A nanobody against a bacterial DUF3052 domain-containing protein

An aspartate on a helix marked the centre of the site on the target, a bacterial DUF3052 domain-containing protein. All structures and effects on binding described here were computed predictions, not laboratory measurements.

Target sequence: MSGDAVLKKLYYQKASQHLIVNAPASYLELIGDRGFDQEPAAAKKGSYDFVQVFAVKQKELLALLKKLAPFVKEDAYFWACYPKGGKLNSDIKRETVWAAFDTIALNVVSSAAIDDTWTALRARPYTN

Starting nanobody: QVQLVESGGGLVQPGGSLRLSCAASGRGLTKSAMNWVRQPPGKGLEWVSGISPGSLATTYADSVEGRFTIIRDNDKKMVYLQMTSLKTEDTAVYYCARTRFLGGPYDYEGQGTQVTVSS

Numbering is sequential along each chain and follows no antibody scheme. At the start, the binder's second complementarity-determining loop (CDR2) cradled target Asp102, with hydrogen bonds from Ser52 and from the backbone of Gly54, Ser55 and Leu56. In CDR3, Phe101 lay against target Ala69, Ile104 and Ala105, while Leu102 met target Thr103. In CDR1, Thr30 and Lys31 reached the target's C-terminal tail.

1. S55K/F101W ranked lower than the starting design, which remained the incumbent. Binder Ser55 had offered its backbone to target Asp102, and binder Phe101 had covered a nonpolar patch. The variant could not be placed reliably, so crowding by the larger indole and disturbance of CDR2 by lysine were both possible.

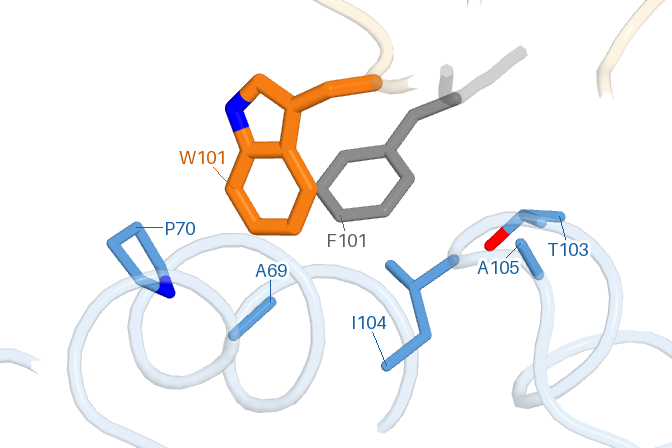
F101W laid onto the earlier pose, with the old side chain gray, the new one orange, and target Ala69, Pro70, Thr103, Ile104 and Ala105 blue. These views use one predicted model apiece and draw its polar contacts as dashes; the text follows the consensus of the predictions, so the two can differ.

2. With K31I/L102Q, the modelled interaction became much weaker. Binder Lys31 had rested on target Tyr126 and Asn128, and binder Leu102 had combined packing with a main-chain hydrogen bond to target Thr103. Glutamine could in principle keep that bond, suggesting a side-chain cause, but no dependable arrangement emerged.

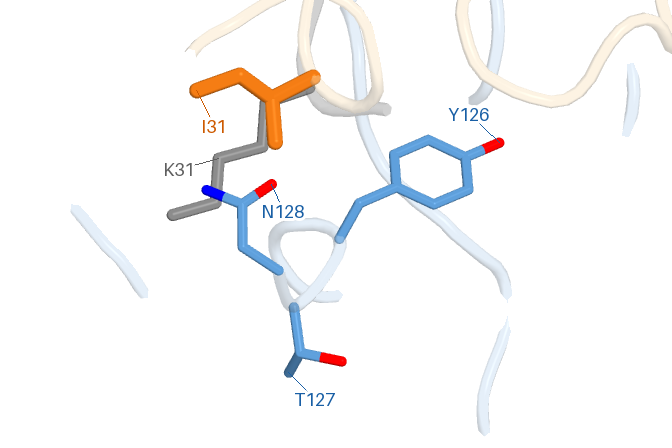
K31I beside target Tyr126, Thr127 and Asn128.

3. The pair G28A/F101L ranked far lower. Binder Gly28 had made no lasting contact, whereas Phe101 had lain on target Ala69, Ile104 and Ala105. The new geometry was uncertain: leucine may have covered that patch poorly, or alanine may have restricted CDR1.

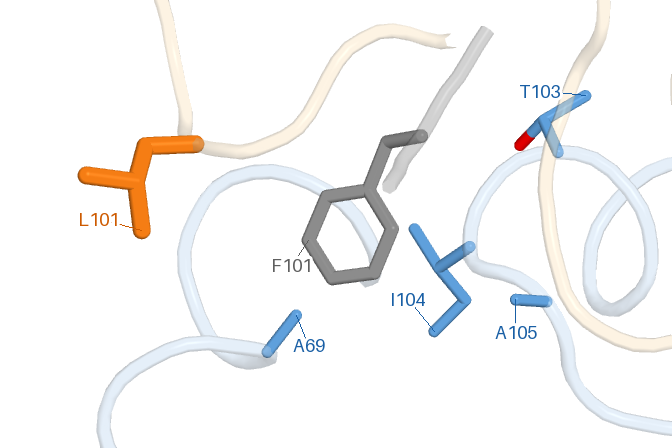
F101L superimposed on the earlier pose, near target Ala69, Ile104 and Ala105.

4. S52A/L56R greatly weakened the modelled interaction. Alanine removed the hydroxyl with which binder Ser52 could bond to target Asp102, while arginine put a charge where leucine had touched target Trp98, Ala99 and Asp102. With no trustworthy pose, this step alone could not separate the effects.

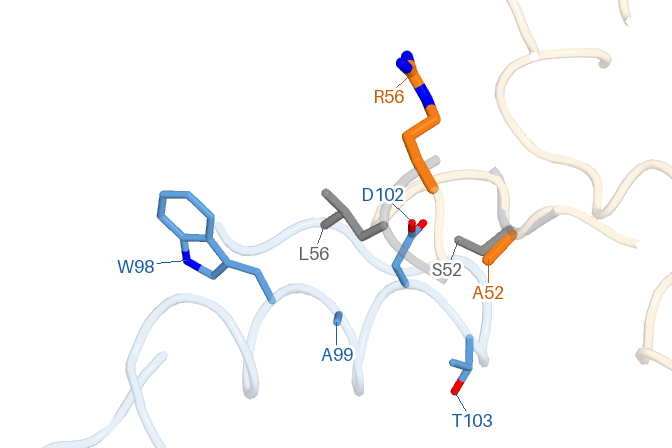
L56R and S52A overlaid on the earlier pose, with target Trp98, Ala99 and Asp102.

5. L56R alone ranked lower than the incumbent. Leucine's packing around target Trp98 gave way to an unsettled complex, so a positive charge near target Asp102 was not sufficient. The fall was smaller than in step 4, implying that losing the binder's Ser52 hydroxyl had carried its own cost.

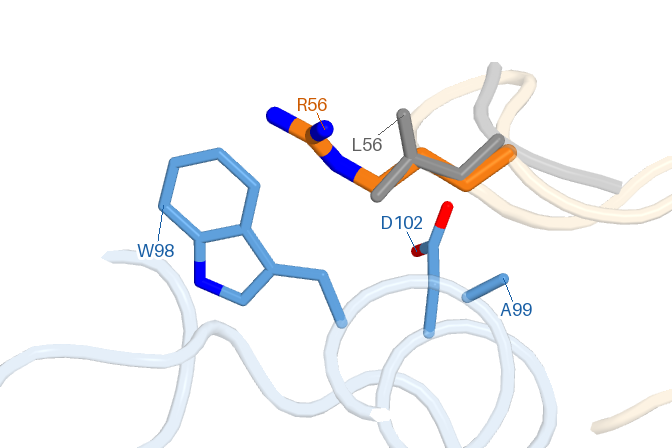
L56R next to target Trp98, Ala99 and Asp102.

6. Under K31L/P53E, the design fell far down the ranking. Binder Pro53 had nestled among target Asp102, Ala105 and Tyr126, with binder Lys31 also on that tyrosine. Glutamate plausibly loosened the turn and repelled the aspartate, although the placement was unreliable and the lysine's loss may also have mattered.

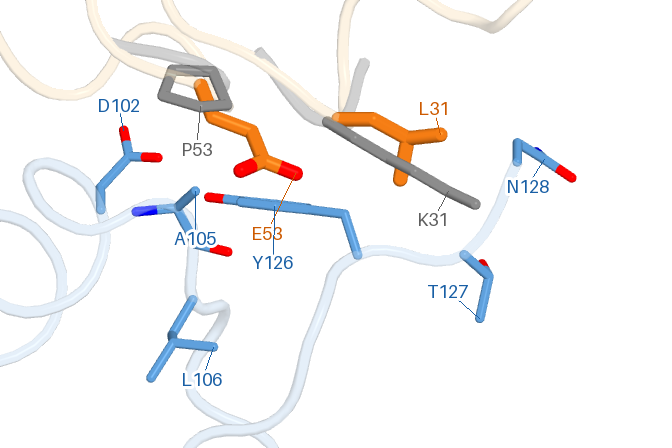
P53E and K31L set on the earlier pose, near target Asp102, Ala105, Tyr126 and Asn128.

7. L56R/G103F made the modelled interaction much stronger and became the incumbent. Binder Arg56 kept leucine's packing partners and backbone bond. Binder Phe103 reached target Lys66 and Thr103, where glycine had made no steady contact, while binder Lys31 lost its packing on target Tyr126. Comparison with step 5 isolated G103F as the helpful replacement in this background, probably because its ring covered the nonpolar parts of those target side chains.

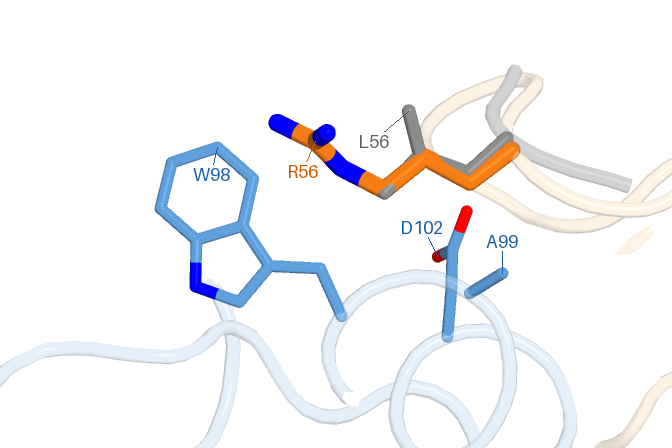
L56R with target Trp98, Ala99 and Asp102.

8. G54S/F101M ranked far below the new incumbent. Binder Gly54 had bonded through its backbone to target Asp102, in a turn that may need glycine's flexibility, and methionine removed the flat ring beside target Ile104. Either could explain why no clear pose formed.

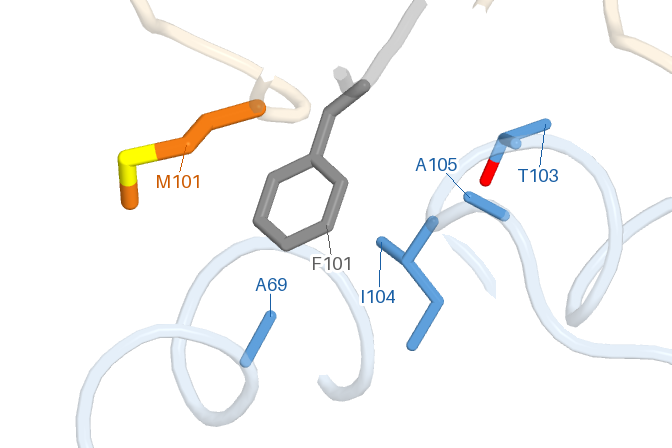
F101M mapped onto the earlier pose, beside target Ala69, Ile104 and Ala105.

9. A much weaker modelled interaction followed R56T/F103G. Glycine withdrew the ring from target Lys66 and Thr103, and threonine offered less reach toward target Trp98. The outcome agreed with a role for binder Phe103, though the paired replacements and doubtful geometry prevented firm attribution.

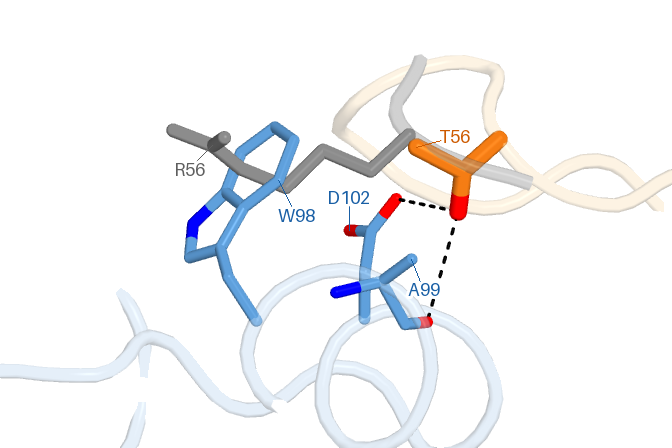
R56T near target Trp98, Ala99 and Asp102.

10. R56I/L102R ranked far lower. Both binder positions had combined packing with backbone hydrogen bonds, Arg56 to target Asp102 and Leu102 to target Thr103. The variant found no definite orientation; branching close to the CDR2 backbone or a new charge in CDR3 may have spoiled the fit.

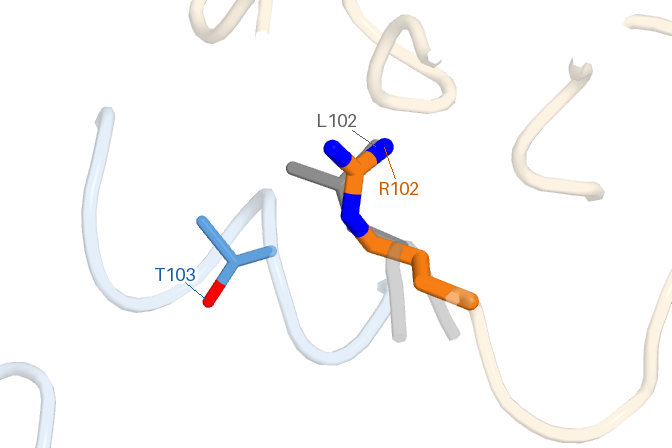
L102R laid over the earlier pose, with target Thr103.

11. After T30I/F101G, the modelled interaction was much weaker. Binder Thr30 by then only grazed target Tyr126, and isoleucine likewise only brushed the tail. Gly101 skimmed target Thr103, Ile104 and Ala105 and no longer reached Ala69. The missing ring seemed the likelier cause, and a new backbone bond from binder Gly54 to target Tyr126 did not compensate.

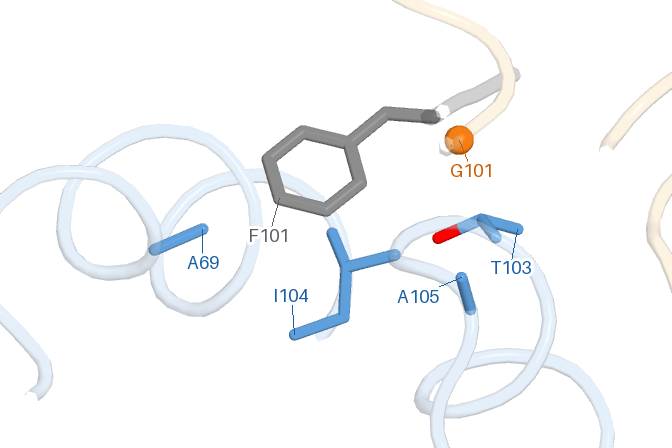
F101G facing target Ala69, Thr103, Ile104 and Ala105.

12. L29V ranked higher and was carried forward. Neither residue at this CDR1 position made steady contact with the target. Elsewhere, binder Lys31 settled against target Tyr126 and Asn128, and binder Phe103 exchanged target Thr103 for Ile104. The smaller side chain presumably acted indirectly, by adjusting how the loops sat.

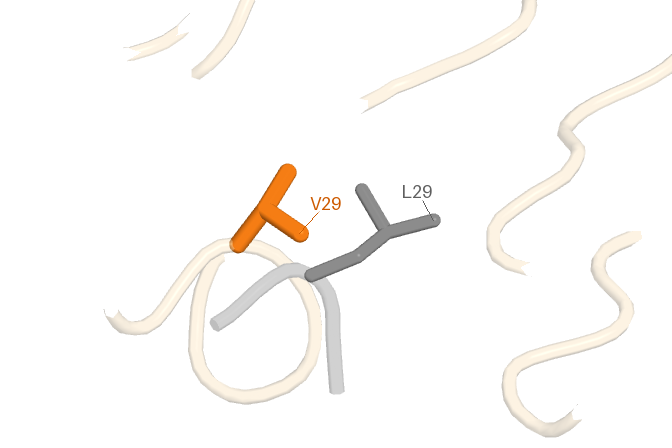
L29V, with no target residue near enough to be drawn.

13. S52R sharply weakened the modelled interaction. Binder Ser52 had both touched and hydrogen-bonded to target Asp102, whereas the arginine variant had no reliable placement. Despite its complementary charge, arginine was probably too large for this close approach.

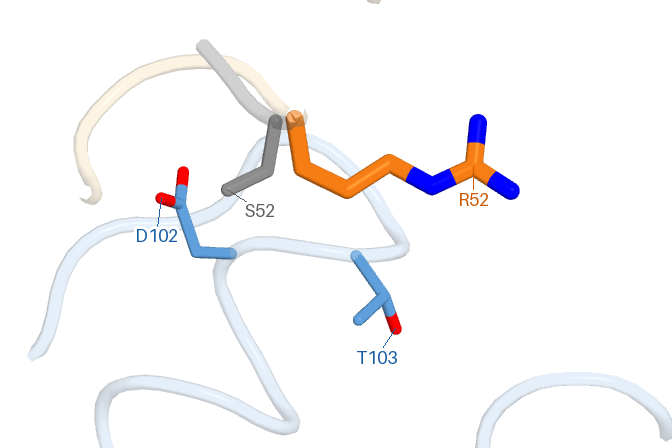
S52R superimposed on the earlier pose, beside target Asp102 and Thr103.

14. The combination S52Q/L102W ranked far lower. Glutamine could still form hydrogen bonds but was longer than the serine facing target Asp102, and tryptophan was bulkier than the leucine on target Thr103. Crowding at either place was plausible, though no firm structure showed it.

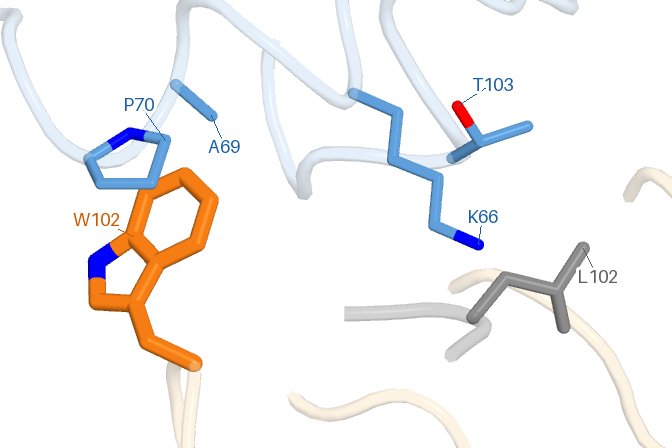
L102W overlaid on the earlier pose, among target Lys66, Ala69, Pro70 and Thr103.

15. With S52N/F103D, the modelled interaction weakened greatly. Asparagine altered the binder's hydrogen-bonding partner for target Asp102, and aspartate replaced the ring lying on target Lys66 and Ile104. The pose became uncertain, and any attraction to the lysine apparently failed to offset the combined losses.

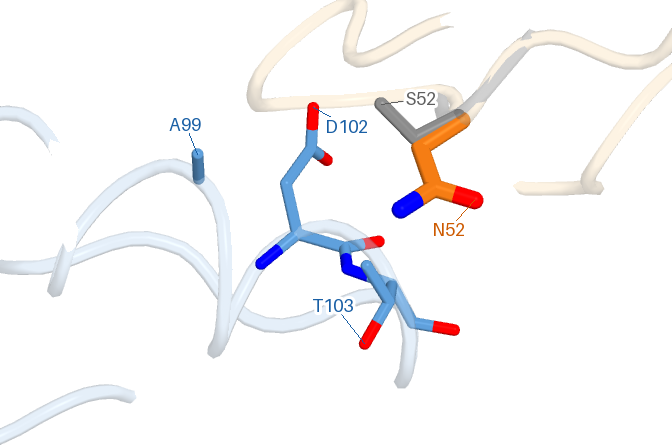
S52N set on the earlier pose, near target Ala99, Asp102 and Thr103.

16. K31T/Y106P ranked higher and took over as the incumbent. Binder Thr31 stayed against target Tyr126 but gave up Asn128, and binder position 106 had no steady contact before or after. The contacts did not explain the gain. Proline may have stiffened CDR3, but neither replacement was tested alone.

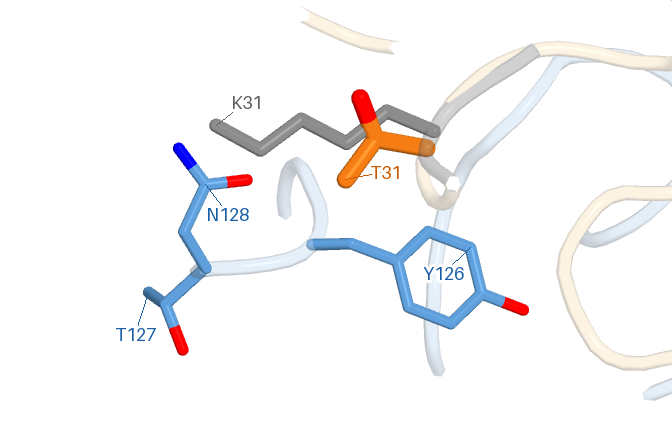
K31T beside target Tyr126, Thr127 and Asn128.

17. F101M left the modelled interaction weaker. Methionine touched target Ala69 and Ile104, just as binder Phe101 did in the incumbent. Since the partners were unchanged, the difference may have lain in the fit of a rigid, flat ring compared with a flexible chain.

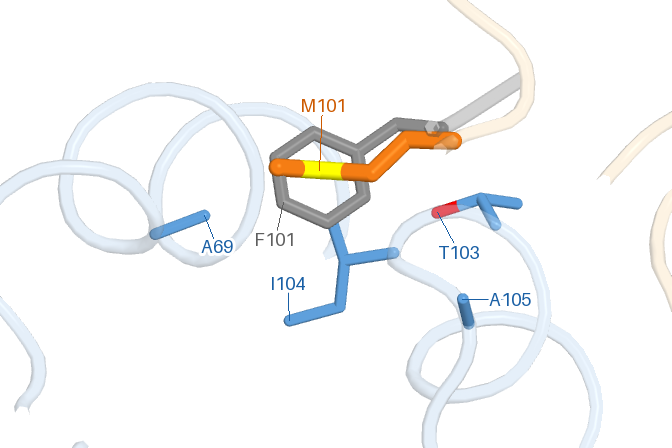
F101M against target Ala69, Thr103, Ile104 and Ala105.

The best design was the incumbent from step 16, carrying L29V/K31T/L56R/G103F/Y106P. It ranked far higher than the start, and its interface was predicted with confidence.

Final nanobody: QVQLVESGGGLVQPGGSLRLSCAASGRGVTTSAMNWVRQPPGKGLEWVSGISPGSRATTYADSVEGRFTIIRDNDKKMVYLQMTSLKTEDTAVYYCARTRFLFGPPDYEGQGTQVTVSS

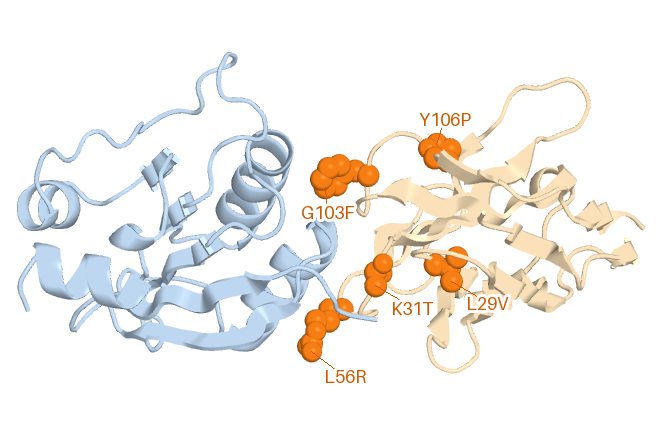
The whole final complex, with the target pale blue, the binder pale orange and side chains that differ from the start as orange spheres.

The predictions favored a compact CDR2 around target Asp102: a small hydroxyl side chain at binder position 52, packing from Pro53, and backbone hydrogen bonds from Gly54, Ser55 and Arg56. That arginine also covered target Trp98 and Ala99, but was never shown to surpass leucine. In CDR3 they favored nonpolar side chains, with Phe101 on target Ala69 and Ile104, Leu102 paired with target Thr103, and Phe103 on target Lys66 and Ile104. At the rim, binder Thr31 sufficed against target Tyr126, accompanied by Val29 and Pro106 away from the contact surface.

The predictions argued against replacing binder Ser52 or Phe101, since every variant that did so ranked lower. On the less direct evidence of paired replacements, they also discouraged altering the turn at binder positions 53 to 55, putting polar or oversized residues at 102, and removing the ring at 103. Close fit and backbone hydrogen bonds appeared to count for more on this target than complementary charge.